The target was a DUF6875 domain-containing protein from Actinomycetes.

Target sequence: MLSHPAGDVSLFEPGHPDLPPAAEVVLAWARSYLCRPHPDLGRGGDVCPYTALSLERGGLFLAVHPGRPDLRAVMTAYRDWFPELPPRAWPAARYRTVLVVLPDVPPGEIDRAQRELKPGFVERGLMIGEFHPGPPSAQGLWNADFRPMRSPLPLLAVRHMVAADAPFLRSDPEQLAAYRRRFGDRGAHR

Starting minibinder: DDDDDDDDELDKYWKKELKKLKKKYFKRKGMDGKMSNSEFFDLILTDDDAKEMYKKYFGPMFFAYR

The predicted pose of the binder on its target:
């Protein structure tokens, strides 16, 4: 277990003997879904090949916040802590992932939190993602019953921004600018 | 350049799969042709099929559904 120096938040490694039950549920889901192929994706490889590498390289951490915490305060603490977490050496640091499990937060609040917090994460070169068991915000075109962002418990995920994030950032001028500060000058041309 | 030599394994995978996704999009639309990645990303902003195909194909890969 890692504890933030300010004492407000803590993180668990996947093998920790005191891993909370909600984190165990999410970790099992990550191994059985994110770390495996899925026929309804329309592509080969794992649902999230990032997750398997994060686990392998010791870069995946879990937190559990029961009840209805102040999501802005909690997620800002993890945002600011994220750059200091192990592994620090590149390229292993690239795959660092924090899964903040929020078992009692309604799906609509998870979706709202991701939307409202995203600009502050993107400004710092980070991304925030949402998973929950509730209704999808949109159905996929490959299979109406496939819900790629469905998880057994509500959670918000934190990771580094990567080049592939461009389509999610292009519609907002400030988010596009943050993306360009990270990737716009690197070999990208016609 | 060191950046060209250190291309991330997931970036390479993403580029290969994006090429396949664009081909599937053309097939779905009954279209024939080629499209740069930049053109496709602009299309994602305005075409619901392109947007939803990209989100389904890559959303969970990058935890970036929107």
């Amino acid at each position: 277990m890692l504890s933030h120096p300010a004492g407000d938040v803590s993180l668990f490694e996947p093998g920790h003997p005191d891993l909370p039950p909600a984190a165990e549920v999410v970790l099992a889901w990550a191994r059985s879904y994110l770390c495996r192929p899925h026929p309804d994706l329309g592509r080969g490889g794992d649902v999230c090949p990032y997750t398997a590498l994060s686990l392998e390289r010791g870069g995946l951490f879990l937190a559990v916040h029961p009840g209805r915490p102040d999501l802005r305060a909690v997620m800002t603490a993890y945002r600011d802590w994220f750059p200091e977490l192990p592994p620090r050496a590149w390229p292993a640091a690239r795959y660092r992932t924090v899964l903040v499990v929020l078992p009692d937060v309604p799906p609509g609040e998870i979706d709202r939190a991701q939307r409202e917090l995203k600009p502050g994460f993107v400004e710092r070169g980070l991304m925030i993602g949402e998973f929950h068991p509730g209704p999808p915000s949109a159905q996929g075109l490959w299979n109406a019953d496939f819900r790629p962002m469905r998880s057994p418990l509500p959670l918000l995920a934190v990771r580094h921004m990567v080049a592939a994030d461009a389509p999610f950032l292009r519609s907002d001028p400030e988010q596009l600018a943050a993306y360009r500060r990270r990737f716009g000058d690197r070999g990208a041309h016609r | 350049d060191d950046d060209d030599d250190d291309d991330d394994e997931l970036d390479k995978y993403w580029k290969k799969e994006l090429k396949k996704l664009k081909k599937k999009y053309f097939k779905r639309k009954g279209m024939d042709g080629k499209m740069s990645n930049s053109e496709f990303f602009d299309l994602i902003l305005t075409d619901d099929d392109a947007k939803e195909m990209y989100k389904k194909y890559f959303g969970p890969m990058f935890f970036a559904y929107r």

All structures and binding outcomes here were predicted computationally, not measured.

## Step 1: positions 8, 38, 56

Carrying aspartate 8 to tyrosine, serine 38 to tryptophan and lysine 56 to glutamine, the binder formed a weaker predicted interaction than the starting design, which remained the baseline. Loop position 8 lost its salt bridge to target Arg94 and hydrogen bond to Tyr95, and the binder shifted. New packing of Trp38 against target Arg170 and Ala188 apparently did not compensate.

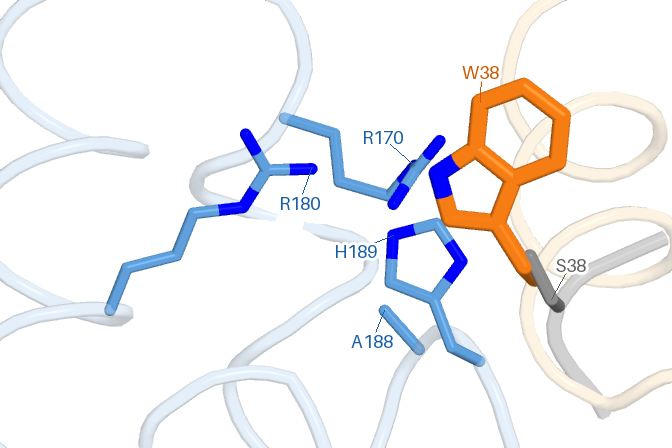
Serine 38 to tryptophan, with the old side chain gray, the new one orange and target residues, including Arg170 and Ala188, blue. The close-ups each come from a single predicted structure, whose polar contacts are dashed; only those that persist from model to model count as bonds in the text.

## Step 2: positions 3, 14, 58, 66

Bearing aspartate 3 to isoleucine, tryptophan 14 to methionine, phenylalanine 58 to glutamate and arginine 66 to glutamine, the binder was predicted to bind far less strongly and could not be placed reliably. Its terminal Arg66 had formed salt bridges with target Asp111 and Glu130, so losing that charge was one plausible cause.

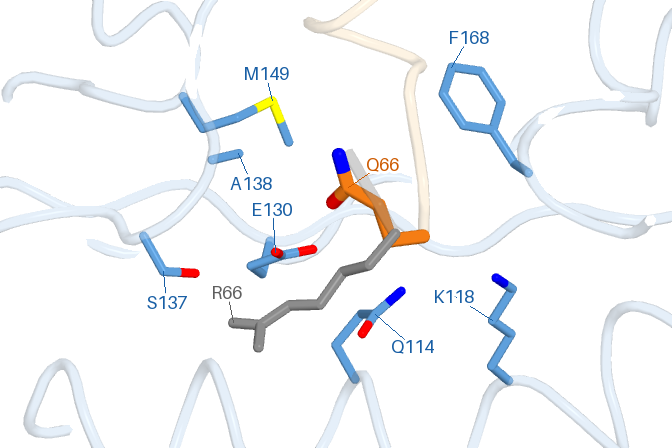
Arginine 66 to glutamine, near target Lys118 and Glu130.

## Step 3: positions 24, 46, 56

Together, lysine 24 to isoleucine, threonine 46 to glutamate and lysine 56 to serine were favorable for predicted binding and became the baseline. In helix 3, Ser56 hydrogen-bonded to the target backbone at Gln139 and Leu141, suggesting that a short polar side chain suited this loop. Ile24 kept the packing against target Trp142, while Glu46 only grazed target Arg170.

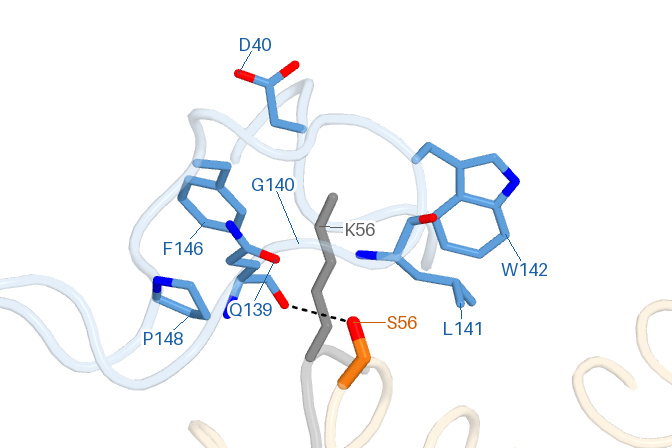
Lysine 56 to serine, beside target Gln139, Leu141 and Trp142.

## Step 4: positions 8, 51, 57

Introducing aspartate 8 to isoleucine, lysine 51 to aspartate and tyrosine 57 to tryptophan sharply lowered predicted binding, leaving no dependable model of the complex. Isoleucine could not keep the salt bridge to target Arg94, and tryptophan may have fitted poorly against target Arg43 and Trp142. Neither effect was isolated.

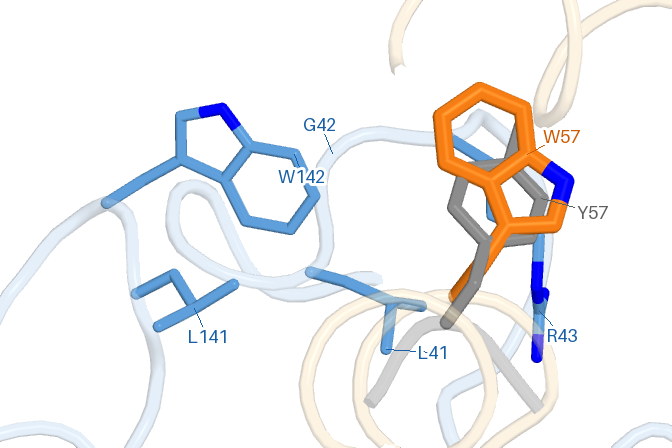
Tyrosine 57 to tryptophan, near target Arg43 and Trp142.

## Step 5: positions 51, 60

With lysine 51 to phenylalanine and proline 60 to glycine, the modelled interaction was stronger than the baseline's, and both mutations were kept. Binder Lys51 had held a positive charge beside target Arg170. Phenylalanine removed that likely repulsion and packed against target Pro167, Phe168 and Arg170. Gly60 retained only traces of the proline's contacts, leaving its contribution unclear.

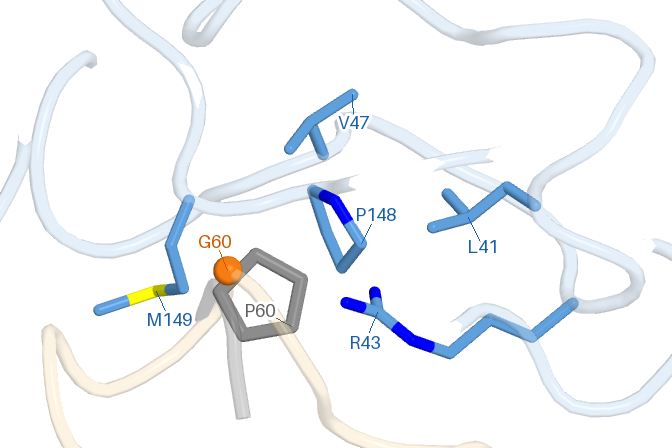
Proline 60 to glycine, near target Val47, Pro148 and Met149.

## Step 6: positions 11, 44, 62

Bearing aspartate 11 to glutamine, isoleucine 44 to methionine and phenylalanine 62 to tyrosine, the binder was expected to bind less strongly than the baseline. Met44 still met target Pro167, and Tyr62 added packing against target Tyr50 and Arg159. Position 11 lost a salt bridge to target Arg94, but the contacts did not settle the cause.

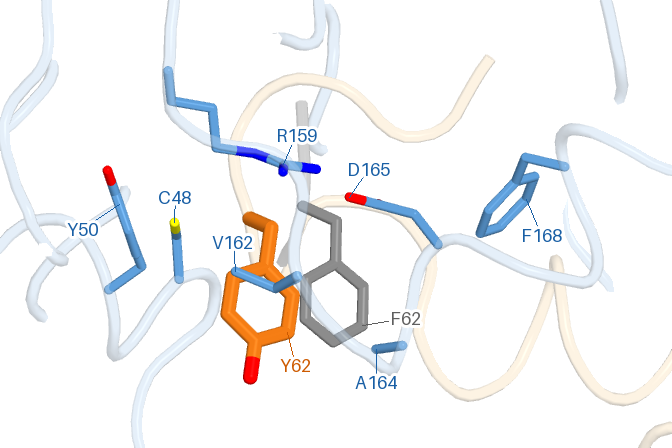
Phenylalanine 62 to tyrosine, among target Tyr50, Arg159 and Val162.

## Step 7: positions 13, 37, 59, 63

Tyrosine 13 to isoleucine, asparagine 37 to leucine, glycine 59 to alanine and phenylalanine 63 to leucine were jointly favorable for computed binding and entered the baseline. Ala59 gained packing against target Pro148, while Leu63 lay among target Cys48, Tyr50, Phe131 and Ala157. Ile13 stayed against target Pro49 without tyrosine's hydrogen bonds, and binder Leu37 made no lasting contact. A better nonpolar fit may have outweighed the lost bonds.

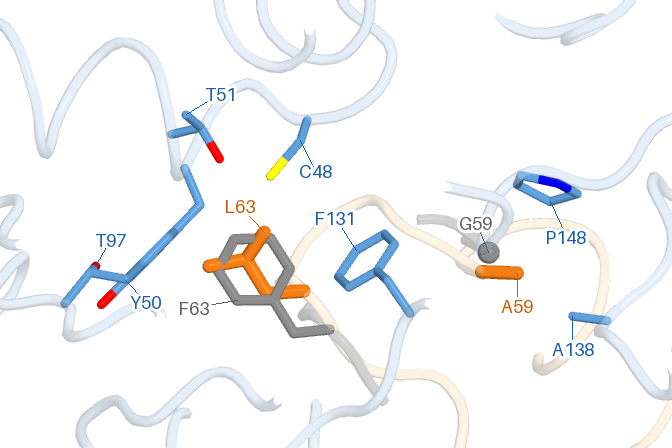
Phenylalanine 63 to leucine and glycine 59 to alanine, with target Tyr50, Phe131 and Pro148.

## Step 8: positions 2, 18, 57

Introducing aspartate 2 to glutamine, leucine 18 to tyrosine and tyrosine 57 to threonine greatly lowered modelled binding. All three new residues only brushed the target, and the binder moved. Of those replaced, only Tyr57 had made steady contacts, with target Arg43 and Leu141, making its loss the likeliest explanation.

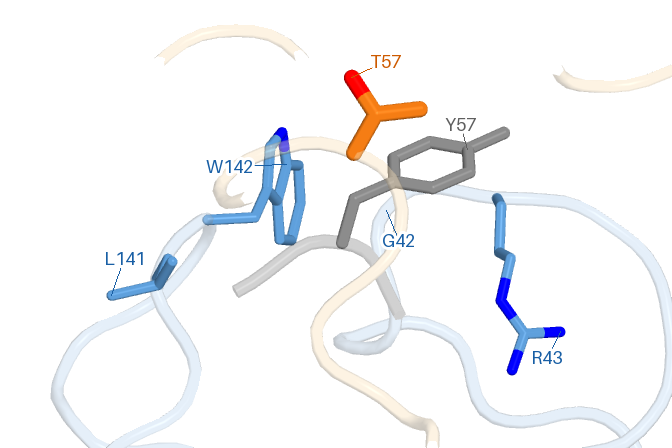
Tyrosine 57 to threonine, beside target Arg43 and Leu141.

## Step 9: positions 9, 21, 41, 45

Carrying glutamate 9 to asparagine, leucine 21 to serine, phenylalanine 41 to histidine and leucine 45 to tyrosine, the binder formed a far weaker predicted interaction, with no trustworthy placement. Phe41 and Leu45 in its second helix had covered target Ala166 and Pro167, a nonpolar patch probably ill suited to more polar rings. Asparagine also lacked the charge that had paired binder Glu9 with target Arg57.

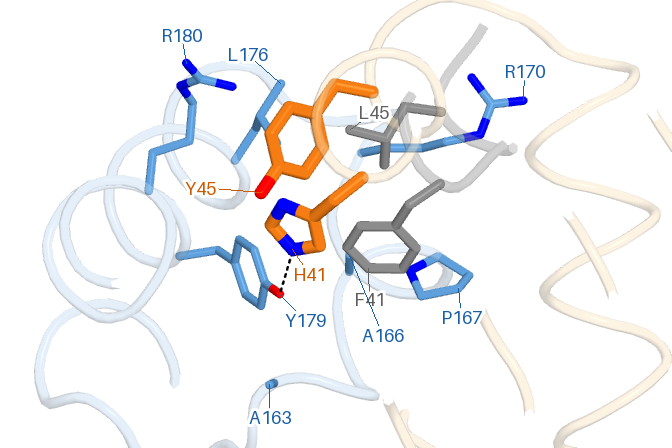
Leucine 45 to tyrosine and phenylalanine 41 to histidine, near target Ala166, Pro167 and Arg170.

## Step 10: positions 44, 59

Bearing isoleucine 44 to alanine and alanine 59 to serine, the binder had roughly unchanged predicted strength, and the baseline stood. Ala44 still reached target Pro167, and Ser59 still met target Pro148, suggesting that small side chains sufficed at both positions.

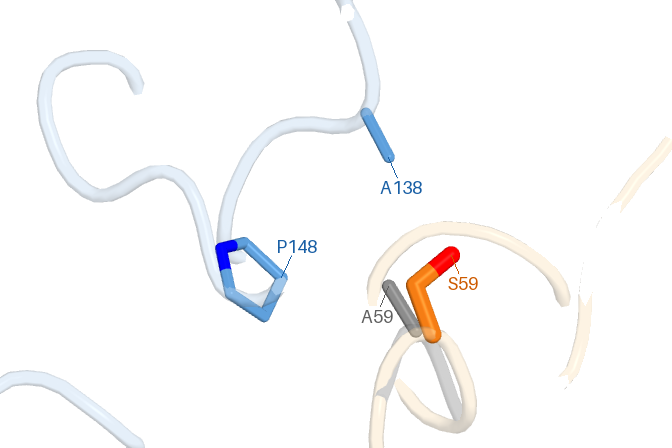
Alanine 59 to serine, with target Ala138 and Pro148.

## Step 11: positions 4, 11, 55, 63

Aspartate 4 to glutamate, aspartate 11 to asparagine, lysine 55 to alanine and leucine 63 to valine were together about neutral for predicted binding and were not kept. Of leucine's partners, Val63 retained only target Tyr50. Glu4 gained contact with target Trp90, and Ala55 still met target Phe168. The lost packing was apparently minor or offset.

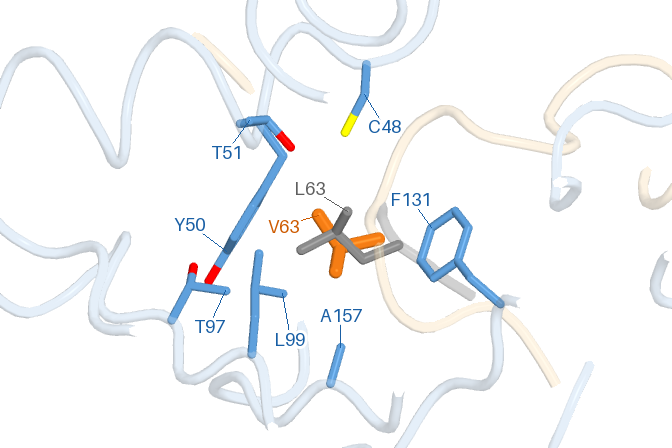
Leucine 63 to valine, among target Cys48, Tyr50 and Phe131.

## Step 12: positions 2, 54

Introducing aspartate 2 to asparagine and tyrosine 54 to phenylalanine left computed binding essentially intact, and the baseline stayed. Phe54 preserved the ring's packing against target Pro167 and Phe168 but lost the hydrogen bond to the Ala164 backbone. Since binder position 2 made no stable contact either way, the hydroxyl seemed dispensable.

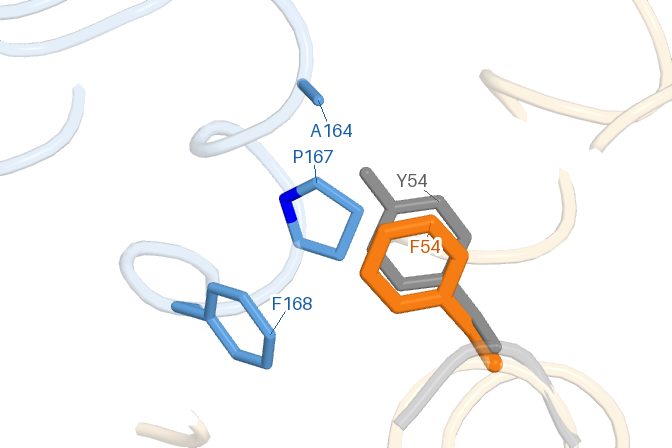
Tyrosine 54 to phenylalanine, with target Ala164, Pro167 and Phe168.

## Step 13: positions 9, 37, 66

With glutamate 9 to aspartate, leucine 37 to histidine and arginine 66 to methionine, the predicted interaction was weaker than the baseline's. Asp9 kept the salt bridge to target Arg57, and binder position 37 stayed out of steady contact. That pointed to Met66, which reached target Phe168 but forfeited the salt bridges to Asp111 and Glu130.

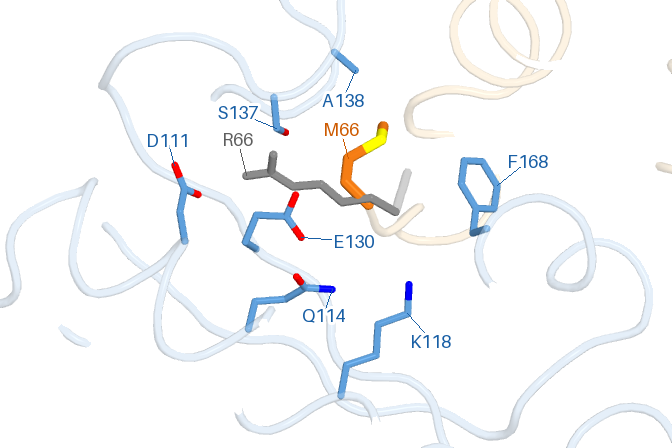
Arginine 66 to methionine, near target Asp111, Glu130 and Phe168.

## Step 14: positions 15, 45, 57, 61

Bearing lysine 15 to tyrosine, leucine 45 to valine, tyrosine 57 to glutamate and methionine 61 to histidine, the binder was predicted to bind much less strongly. Val45 preserved leucine's contacts, and Glu57 hydrogen-bonded to the target backbone. However, neither Glu57 nor His61 packed against target Arg43 as their predecessors had, which may have loosened the hold on that loop.

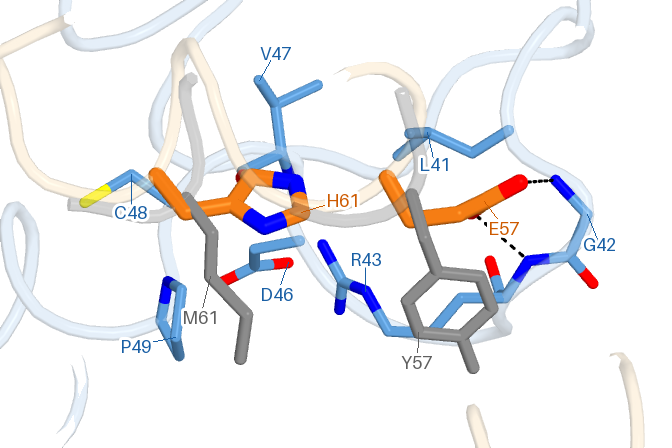
Methionine 61 to histidine and tyrosine 57 to glutamate, with target Gly42, Arg43 and Cys48.

## Step 15: positions 14, 51, 53, 63

Tryptophan 14 to isoleucine, phenylalanine 51 to leucine, methionine 53 to tryptophan and leucine 63 to tryptophan were collectively unfavorable for modelled binding. The smaller Ile14 and Leu51 lost target Ala163 and Phe168, respectively. Both new tryptophans touched more of the target, so either those losses dominated or the added bulk fitted poorly.

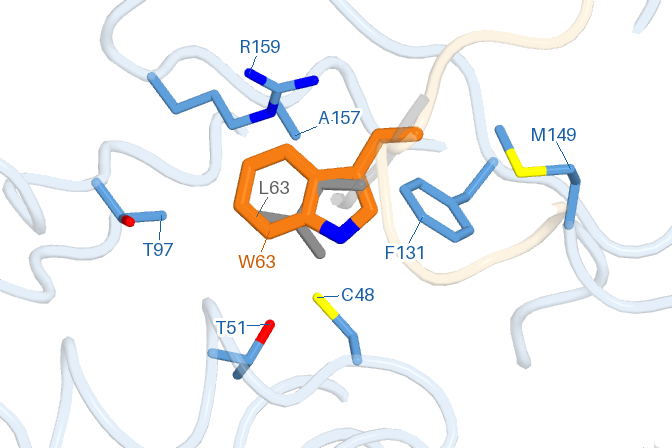
Leucine 63 to tryptophan, among target Thr97, Phe131 and Arg159.

## What the predictions favored

The best design came from step 7, included the mutations of steps 3 and 5, and was predicted to bind far better than the starting design.

Final sequence: DDDDDDDDELDKIWKKELKKLKKIYFKRKGMDGKMSLSEFFDLILEDDDAFEMYKSYFAGMFLAYR

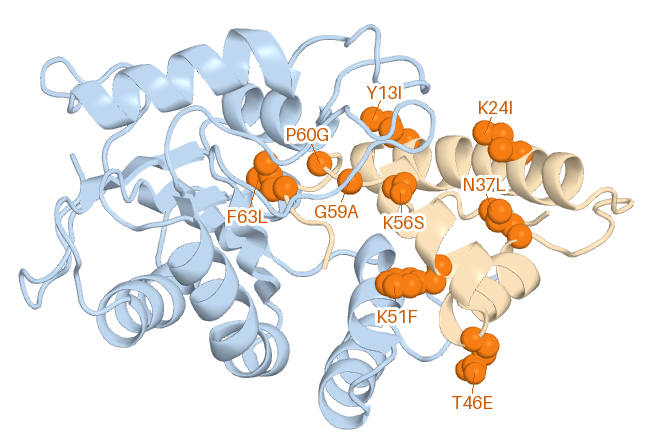
The final complex, with the target pale blue, the binder pale orange and mutated side chains as orange spheres.

Because mutations always came in groups, preferences at single positions remained inferences. The clearest was for binder Tyr57 against target Arg43 and Leu141: tryptophan, threonine and glutamate each accompanied a large predicted loss. The predictions also favored complementary charges, with binder Arg66 facing target Asp111 and Glu130, and binder Asp8 facing target Arg94.

The target surface from Ala163 to Phe168 was best covered by nonpolar or aromatic side chains at binder positions 14, 41, 45, 51 and 54. Elsewhere on the binder, the predictions favored isoleucine at 13 and 24, serine at 56, small residues at 59 and 60, methionine at 61, phenylalanine at 62 and leucine or valine at 63. They argued against lysine at 51 beside target Arg170, more polar rings at 41 and 45, tryptophan at 63, and removing the charges at 8 and 66.